User: The target is ATP synthase subunit delta from Chloroflexota.

Target sequence: MKAETSARDYASGFLAAAVEHWSQHLTVLADRLENDALLRPLSDQAQEFAGRNATLTGLLPTDFGKLEVDLLQVLLSRGDLSKLREVVAELNAILQRTVAGTQTVAVTSAQSLSESDRNALQDKFSAQFGAGLEFHYTEDPALLGGMIVRVGDKLIDTSVASRLSRMREQLAAAVR

Starting minibinder: SNKLTLEEAIELGNASSDFDLSRFYEALKGRESTREAKELEENFAKSMRAEMMERALALYAAQQ

Folding the sequences together gives this model.
Amino acid sequence: MKAETSARDYASGFLAAAVEHWSQHLTVLADRLENDALLRPLSDQAQEFAGRNATLTGLLPTDFGKLEVDLLQVLLSRGDLSKLREVVAELNAILQRTVAGTQTVAVTSAQSLSESDRNALQDKFSAQFGAGLEFHYTEDPALLGGMIVRVGDKLIDTSVASRLSRMREQLAAAVR
Amino acid sequence: SNKLTLEEAIELGNASSDFDLSRFYEALKGRESTREAKELEENFAKSMRAEMMERALALYAAQQ
């Protein structure tokens, strides 16, 4: 059965695409500014903003948008261009925490989980990944036992089927 | 399927910019800004609102 697209799905995709786009652009500039000979004059608040801005503009790739330029001008005016990489990382972390407040934990188990089991999983993952996770439970007897948990890009696979598969591979390698 | 309505797209653009700007201004809280720096900060805020709205409306248009 195909799941319907929700408003949360649209919002998550919208934010992720925007953040990925900005992060890629701003990282290129952050990499260039690791050259202190470029960064130090731009961070020198004793020099006129207009001159520093002209220098910064000359360093920008041509495909930077107005929003990225305006952010950079804020950082330039405060002498904070040295923090650009941290700013990008914090923006992504803030967006991920907000999106992770709706982040899905997909639990596939061999058998139905009791309410006690679900509560224990929710407590454990909330402690590790923060509050506001949305848990989705699916049963798949092909696992034989255990579960597969997917949160973000992390996969935790404790299924019996996977353990048996790894044992067969180990036995096949040992027989040589 | 659950396509965005125009009203939902506008709300997405507004909510996204409001969230981002609240974090931005919180990071500036307690730090003094010159008048010129405040103008640049306001330019960034205007650009954020325009960019998020443009992206939200483009998403809506692509569904039509």

Advisor: The structures and binding effects here are predictions from modelled interfaces, not measurements.

User: Are A56→P and L59→Q, in the binder's second helix, bad news for binding?

Advisor: The starting design has no reliable placement on the target, so its contacts are unknown. Yes, predicted binding suffers. Proline may disrupt the helix.

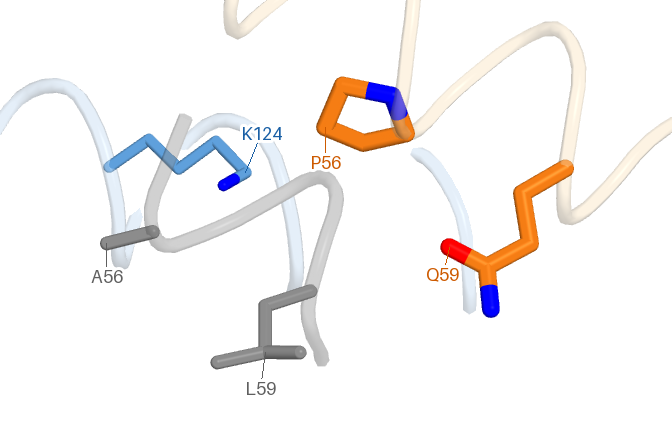
A56→P and L59→Q near target K124, with old side chains gray, new ones orange and target residues blue. The close-ups each come from a single predicted structure, whose polar contacts are dashed; the text goes by what most predictions agree on, which may be fewer bonds.

User: How does binding shift with F19→K in the first helix, plus A37→G and F44→R in the second?

Advisor: It is predicted to shift downward from the start. Placement stays uncertain, but trading two aromatic rings for charges may remove useful hydrophobic surface.

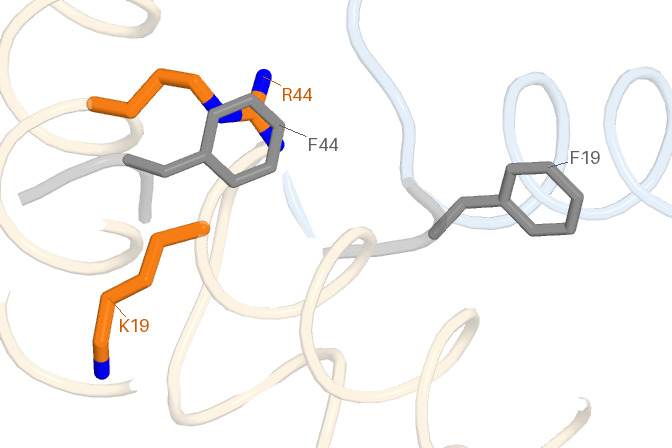
F44→R and F19→K, with no target residue close enough to draw.

User: Does a mutant with L28→D and L40→N, one in each helix, gain binding?

Advisor: No, it loses predicted binding. No dependable contacts explain this, though both replacements favor helices less than leucine does.

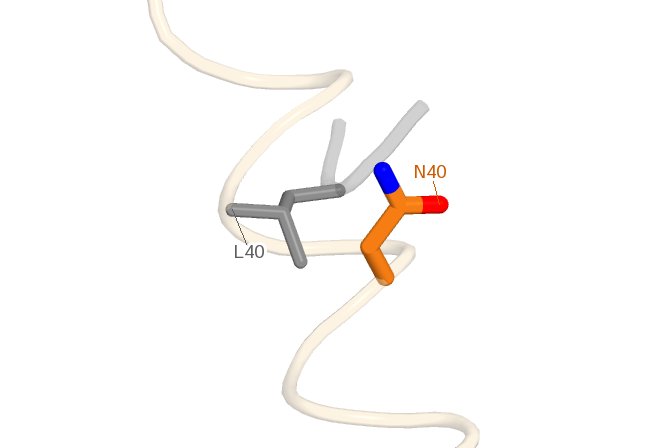
L40→N, with no target residue close enough to draw.

User: Do L4→F in the opening loop and L12→Q and F19→L in the first helix hurt?

Advisor: Yes, modelled binding suffers relative to the start. This mutant also lacks a settled position, leaving the cause unclear.

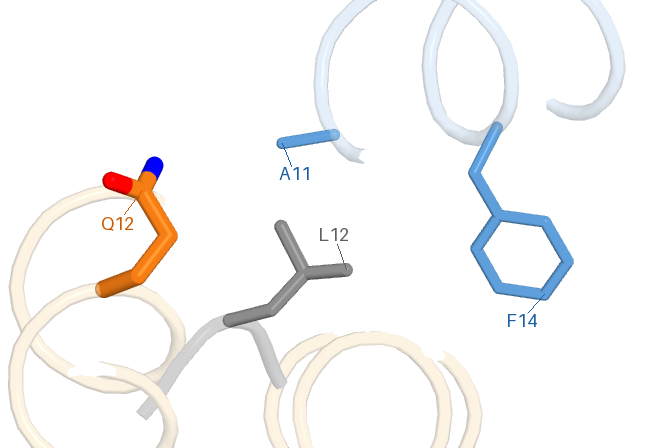
L12→Q with target A11 and F14.

User: Which way, if any, does binding move with F44→M and L59→Y in the second helix?

Advisor: Downward, in the prediction. Both positions remain largely hydrophobic, and there are no trustworthy contacts to explain the drop.

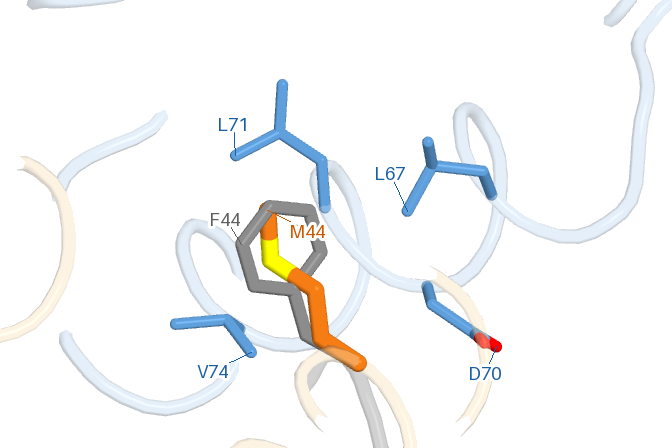
F44→M with target L67, D70, L71 and V74.

User: Should L40→R with F44→L count as a gain?

Advisor: No, computed binding falls below the start. These positions lie one helical turn apart, so a new charge and a smaller side chain might spoil a shared hydrophobic patch.

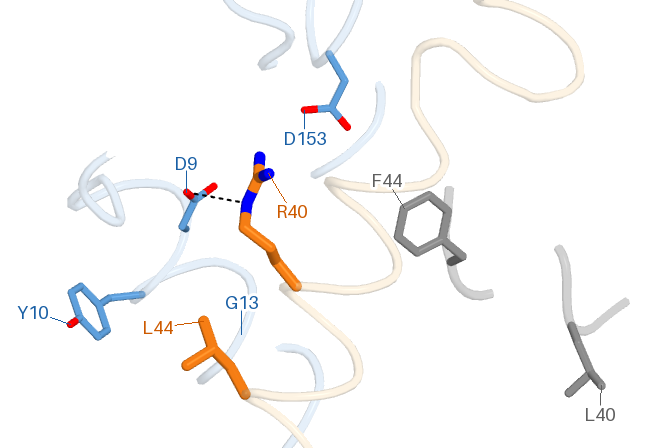
F44→L and L40→R with target D9, Y10, G13 and D153.

User: Is it bad news to combine R31→G in the connecting loop with E51→L and A56→V in the second helix?

Advisor: Yes, binding is expected to suffer. With placement still unresolved, no single change can be blamed.

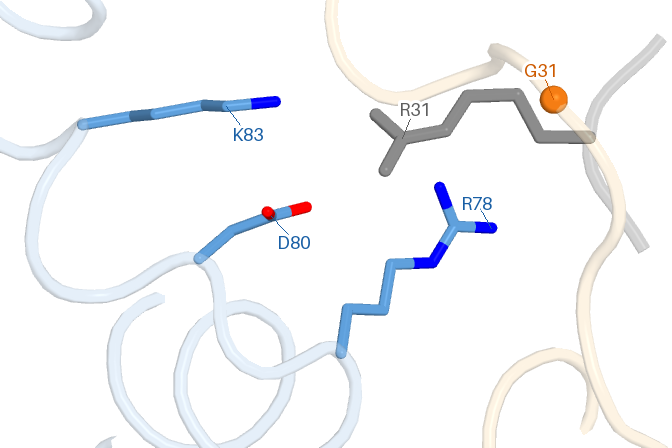
R31→G with target R78, D80 and K83.

User: How does binding respond to F19→L with the second-helix changes R55→E and L59→T?

Advisor: Predicted binding declines, again without reliable contacts to say why. The starting design remains the running best.

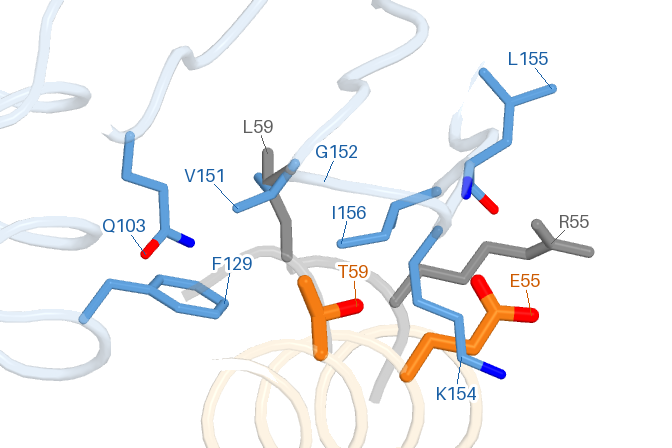
R55→E and L59→T with target residues including F129, K154 and L155.

User: Do A37→Q and M48→L, both in the second helix, bring a gain?

Advisor: Yes, the mutant gains predicted binding and adopts a credible position. Binder Q37 hydrogen-bonds to the backbone of target S77 and rests against target R78, while binder L48 meets target L67. Glutamine's polar reach and leucine's hydrophobic fit could both contribute. Both changes carry forward into the running best.

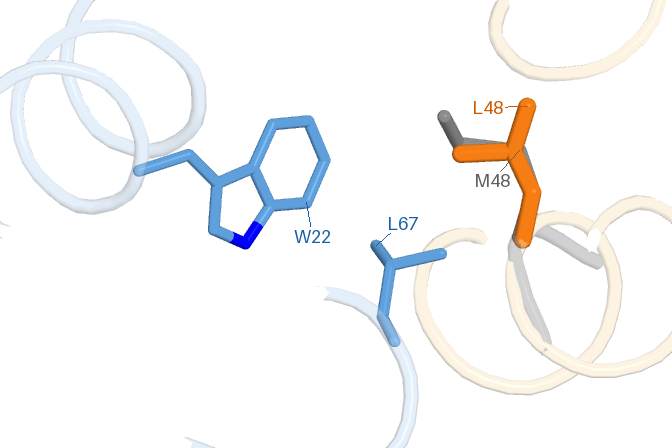
M48→L with target W22 and L67.

User: Are R23→M, R31→E and S47→H harmful?

Advisor: Binder R23, in the first helix, forms a salt bridge with target E90 and touches I94. Binder R31 pairs with target D80, and S47, in the second helix, touches target L67 and hydrogen-bonds to D70. Yes, predicted binding suffers badly, and the placement becomes unreliable. Glutamate may repel target D80, or histidine may crowd D70.

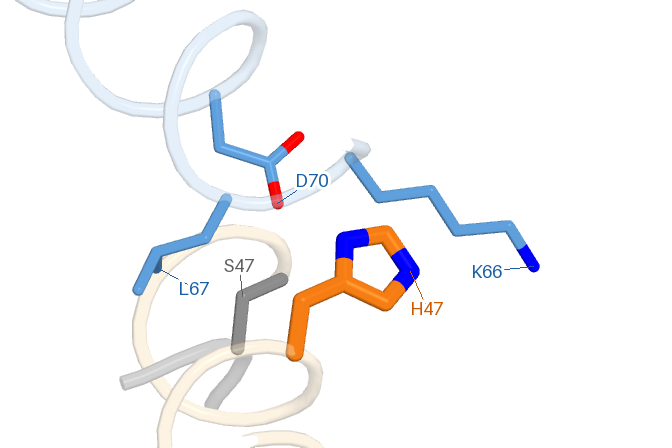
S47→H with target K66, L67 and D70.

User: What shift, if any, comes from pairing R23→M with E36→A instead?

Advisor: Binder R23 pairs with target E90 but sits near the like-charged R97; binder E36, in the second helix, has no stable partner. Modelled binding hardly shifts, so neither change is kept. Neither new residue holds a contact, though binder E51 now meets target W22. The salt bridge seems dispensable, pointing to R31→E or S47→H in the previous loss.

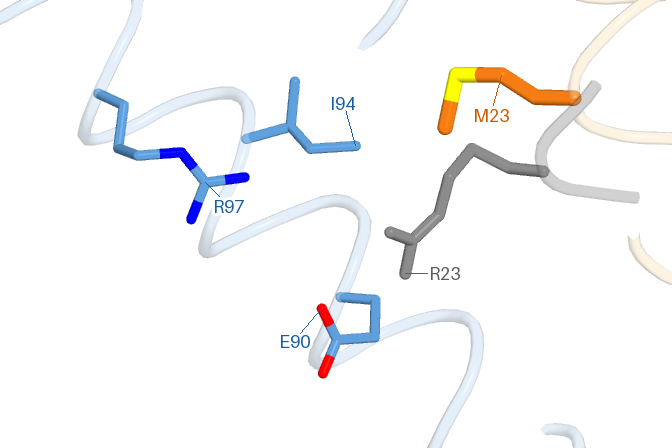
R23→M with target E90, I94 and R97.

User: Is the mutant with N2→L, E36→Y and L40→S an improvement?

Advisor: Binder N2, in the opening loop, touches target S6, binder E36 is free, and binder L40 lies against target F49 and Q73. No, predicted binding drops sharply, with no dependable placement. Small, polar serine probably covers target F49 poorly, though the other changes may contribute.

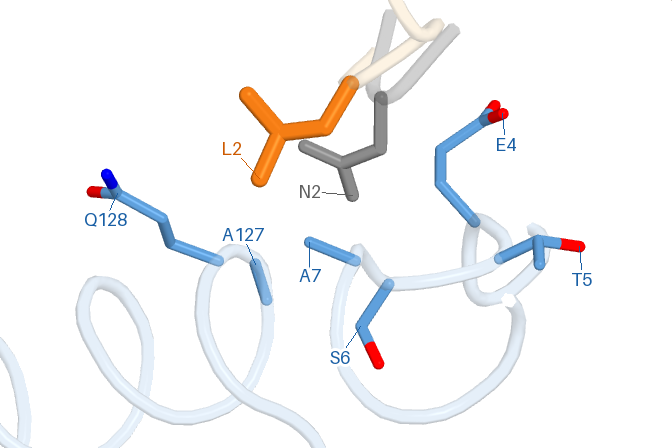
N2→L with target residues including T5, S6 and A7.

User: Do F19→Y and E36→K spell trouble?

Advisor: Binder F19 only grazes target I94, and binder E36 has no lasting contact. No, the prediction is neutral. Binder Y19 holds no contact, while K36 reaches target F49. Both positions seem peripheral in this arrangement, and the running best stands.

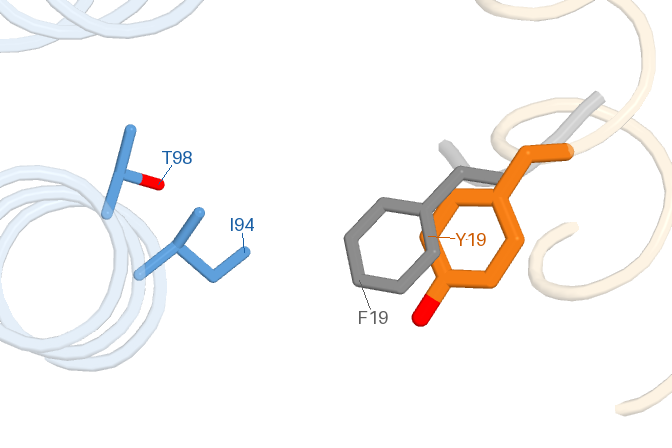
F19→Y with target I94 and T98.

User: Where does binding go with F19→K and F44→Q?

Advisor: Unlike the lightly engaged F19, binder F44 nestles against target L67, D70 and L71. Computed binding goes far down, and the binder has no clear position. Losing the ring from that leucine patch is the likelier cause, although it is not tested alone.

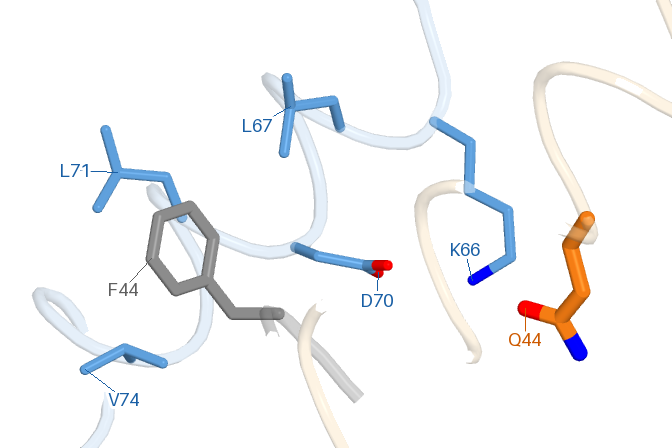
F44→Q overlaid on the earlier placement, with target L67, D70 and L71.

User: Would L4→I with M52→V qualify as a gain?

Advisor: Binder L4 has no regular partner, while M52, in the second helix, touches target F14 and W22. No, predicted binding is about the same, and neither change is kept. Neither replacement engages the target, and binder L12 loses target F14. The contacts don't explain why this costs so little.

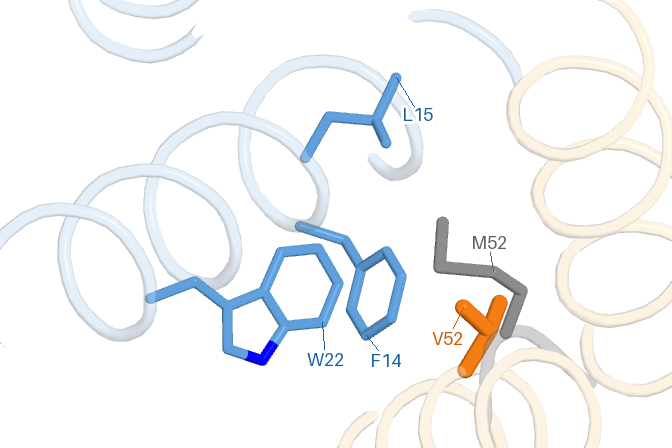
M52→V with target F14, L15 and W22.

User: Are F19→Y, L48→Q and R55→L bad for binding?

Advisor: Binder F19 brushes target I94, binder L48 meets target L67, and binder R55 lies along target F14 and A18. Yes, modelled binding suffers greatly, and the placement is no longer reliable. Since F19→Y was tolerated earlier, suspicion falls on polar glutamine beside target L67 or the loss of arginine's reach.

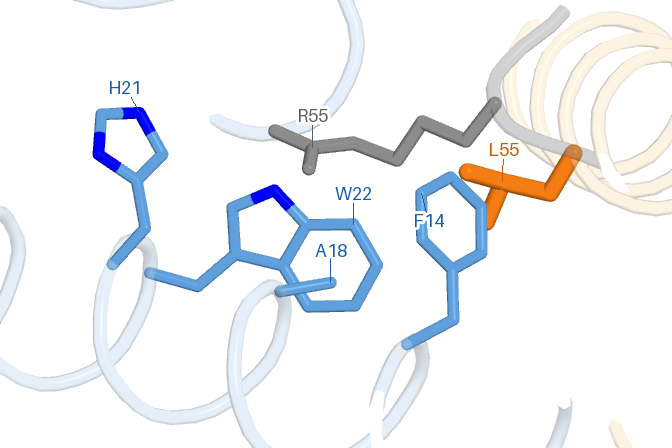
R55→L with target F14, A18, H21 and W22.

User: How does binding shift with D20→L and R23→H in the first helix and S33→P in the connecting loop?

Advisor: Binder D20 has no stable contact, R23 sits by target E90, I94 and R97, and binder S33 hydrogen-bonds to target R78. Predicted binding shifts strongly upward, and all three changes join the running best.

Binder L20 now packs against target L15 and W22, binder H23 keeps target I94, and binder P33 just skims target R78. Farther away, binder L4 and E8 reach target L164, and binder N2 gains a backbone hydrogen bond with target R168, while binder L12 leaves target A11. Leucine plausibly covers a hydrophobic patch unsuited to aspartate, and histidine may ease repulsion from target R97, but their effects cannot be separated from proline's.

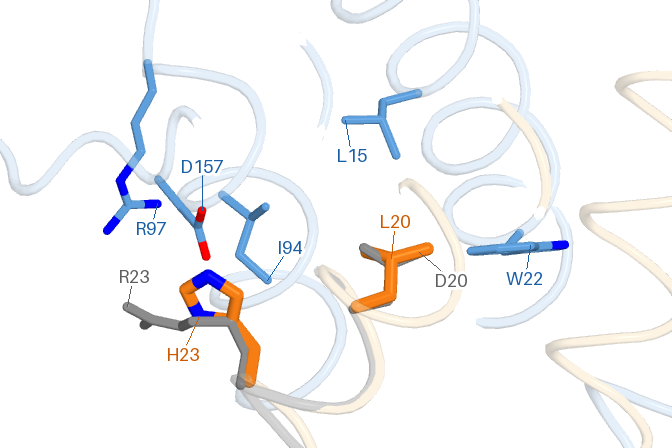
R23→H and D20→L with target L15, W22, I94, R97 and D157.

User: Do T5→I in the opening loop, L20→D and H23→K add binding?

Advisor: Binder T5 grazes target L171, binder L20 covers target L15 and W22, and binder H23 touches target I94. No, the predicted loss is large, with no convincing placement. Restoring aspartate and a positive charge probably undoes the previous gain, though T5→I may contribute.

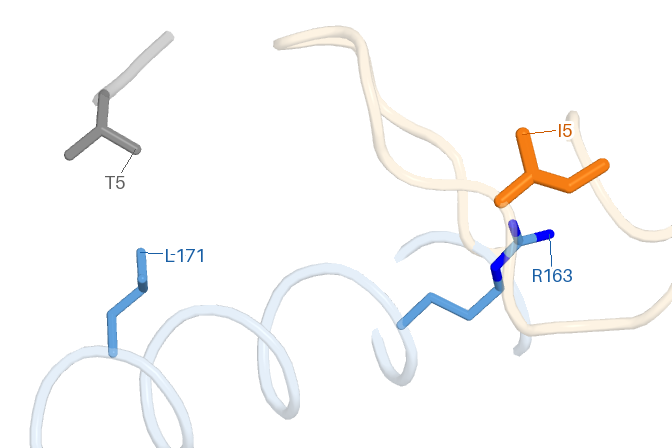
T5→I overlaid on the earlier placement, with target R163 and L171.

User: Which design is best overall, and what does this target want?

Advisor: The best carries D20→L, R23→H, S33→P, A37→Q and M48→L. Its interface is confidently modelled, and its predicted binding is far better than the start's.

Final sequence: SNKLTLEEAIELGNASSDFLLSHFYEALKGREPTREQKELEENFAKSLRAEMMERALALYAAQQ

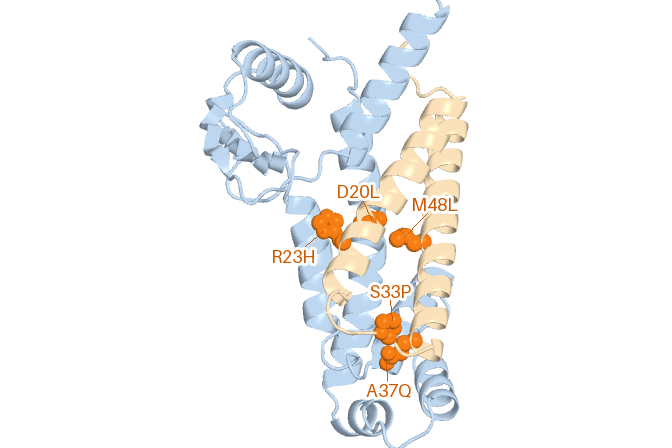
The final complex, with the target pale blue, the binder pale orange and changed side chains as orange spheres.

The predictions favor hydrophobic coverage from both helices. In the first, leucine at 20 meets target L15 and W22, and phenylalanine at 19 now reaches target L15, I94 and V160. In the second, leucine at 40 covers target F49, phenylalanine at 44 covers target L67 and L71, and leucine at 48 joins target W22 and L67.

Around that core, they favor matched polar groups: glutamine at 37 for the backbone of target S77, serine at 47 for target D70, arginine at 31 for target D80, and acidic residues at 8, 11 and 18 for target R168 and R163. Histidine appears to suit position 23, near target I94.

They disfavor mutants that put polar or charged residues at 20, 40, 44 or 48, or combine an acid at 31 with a bulkier residue at 47. Because the changes came in groups, each single-position preference is an inference.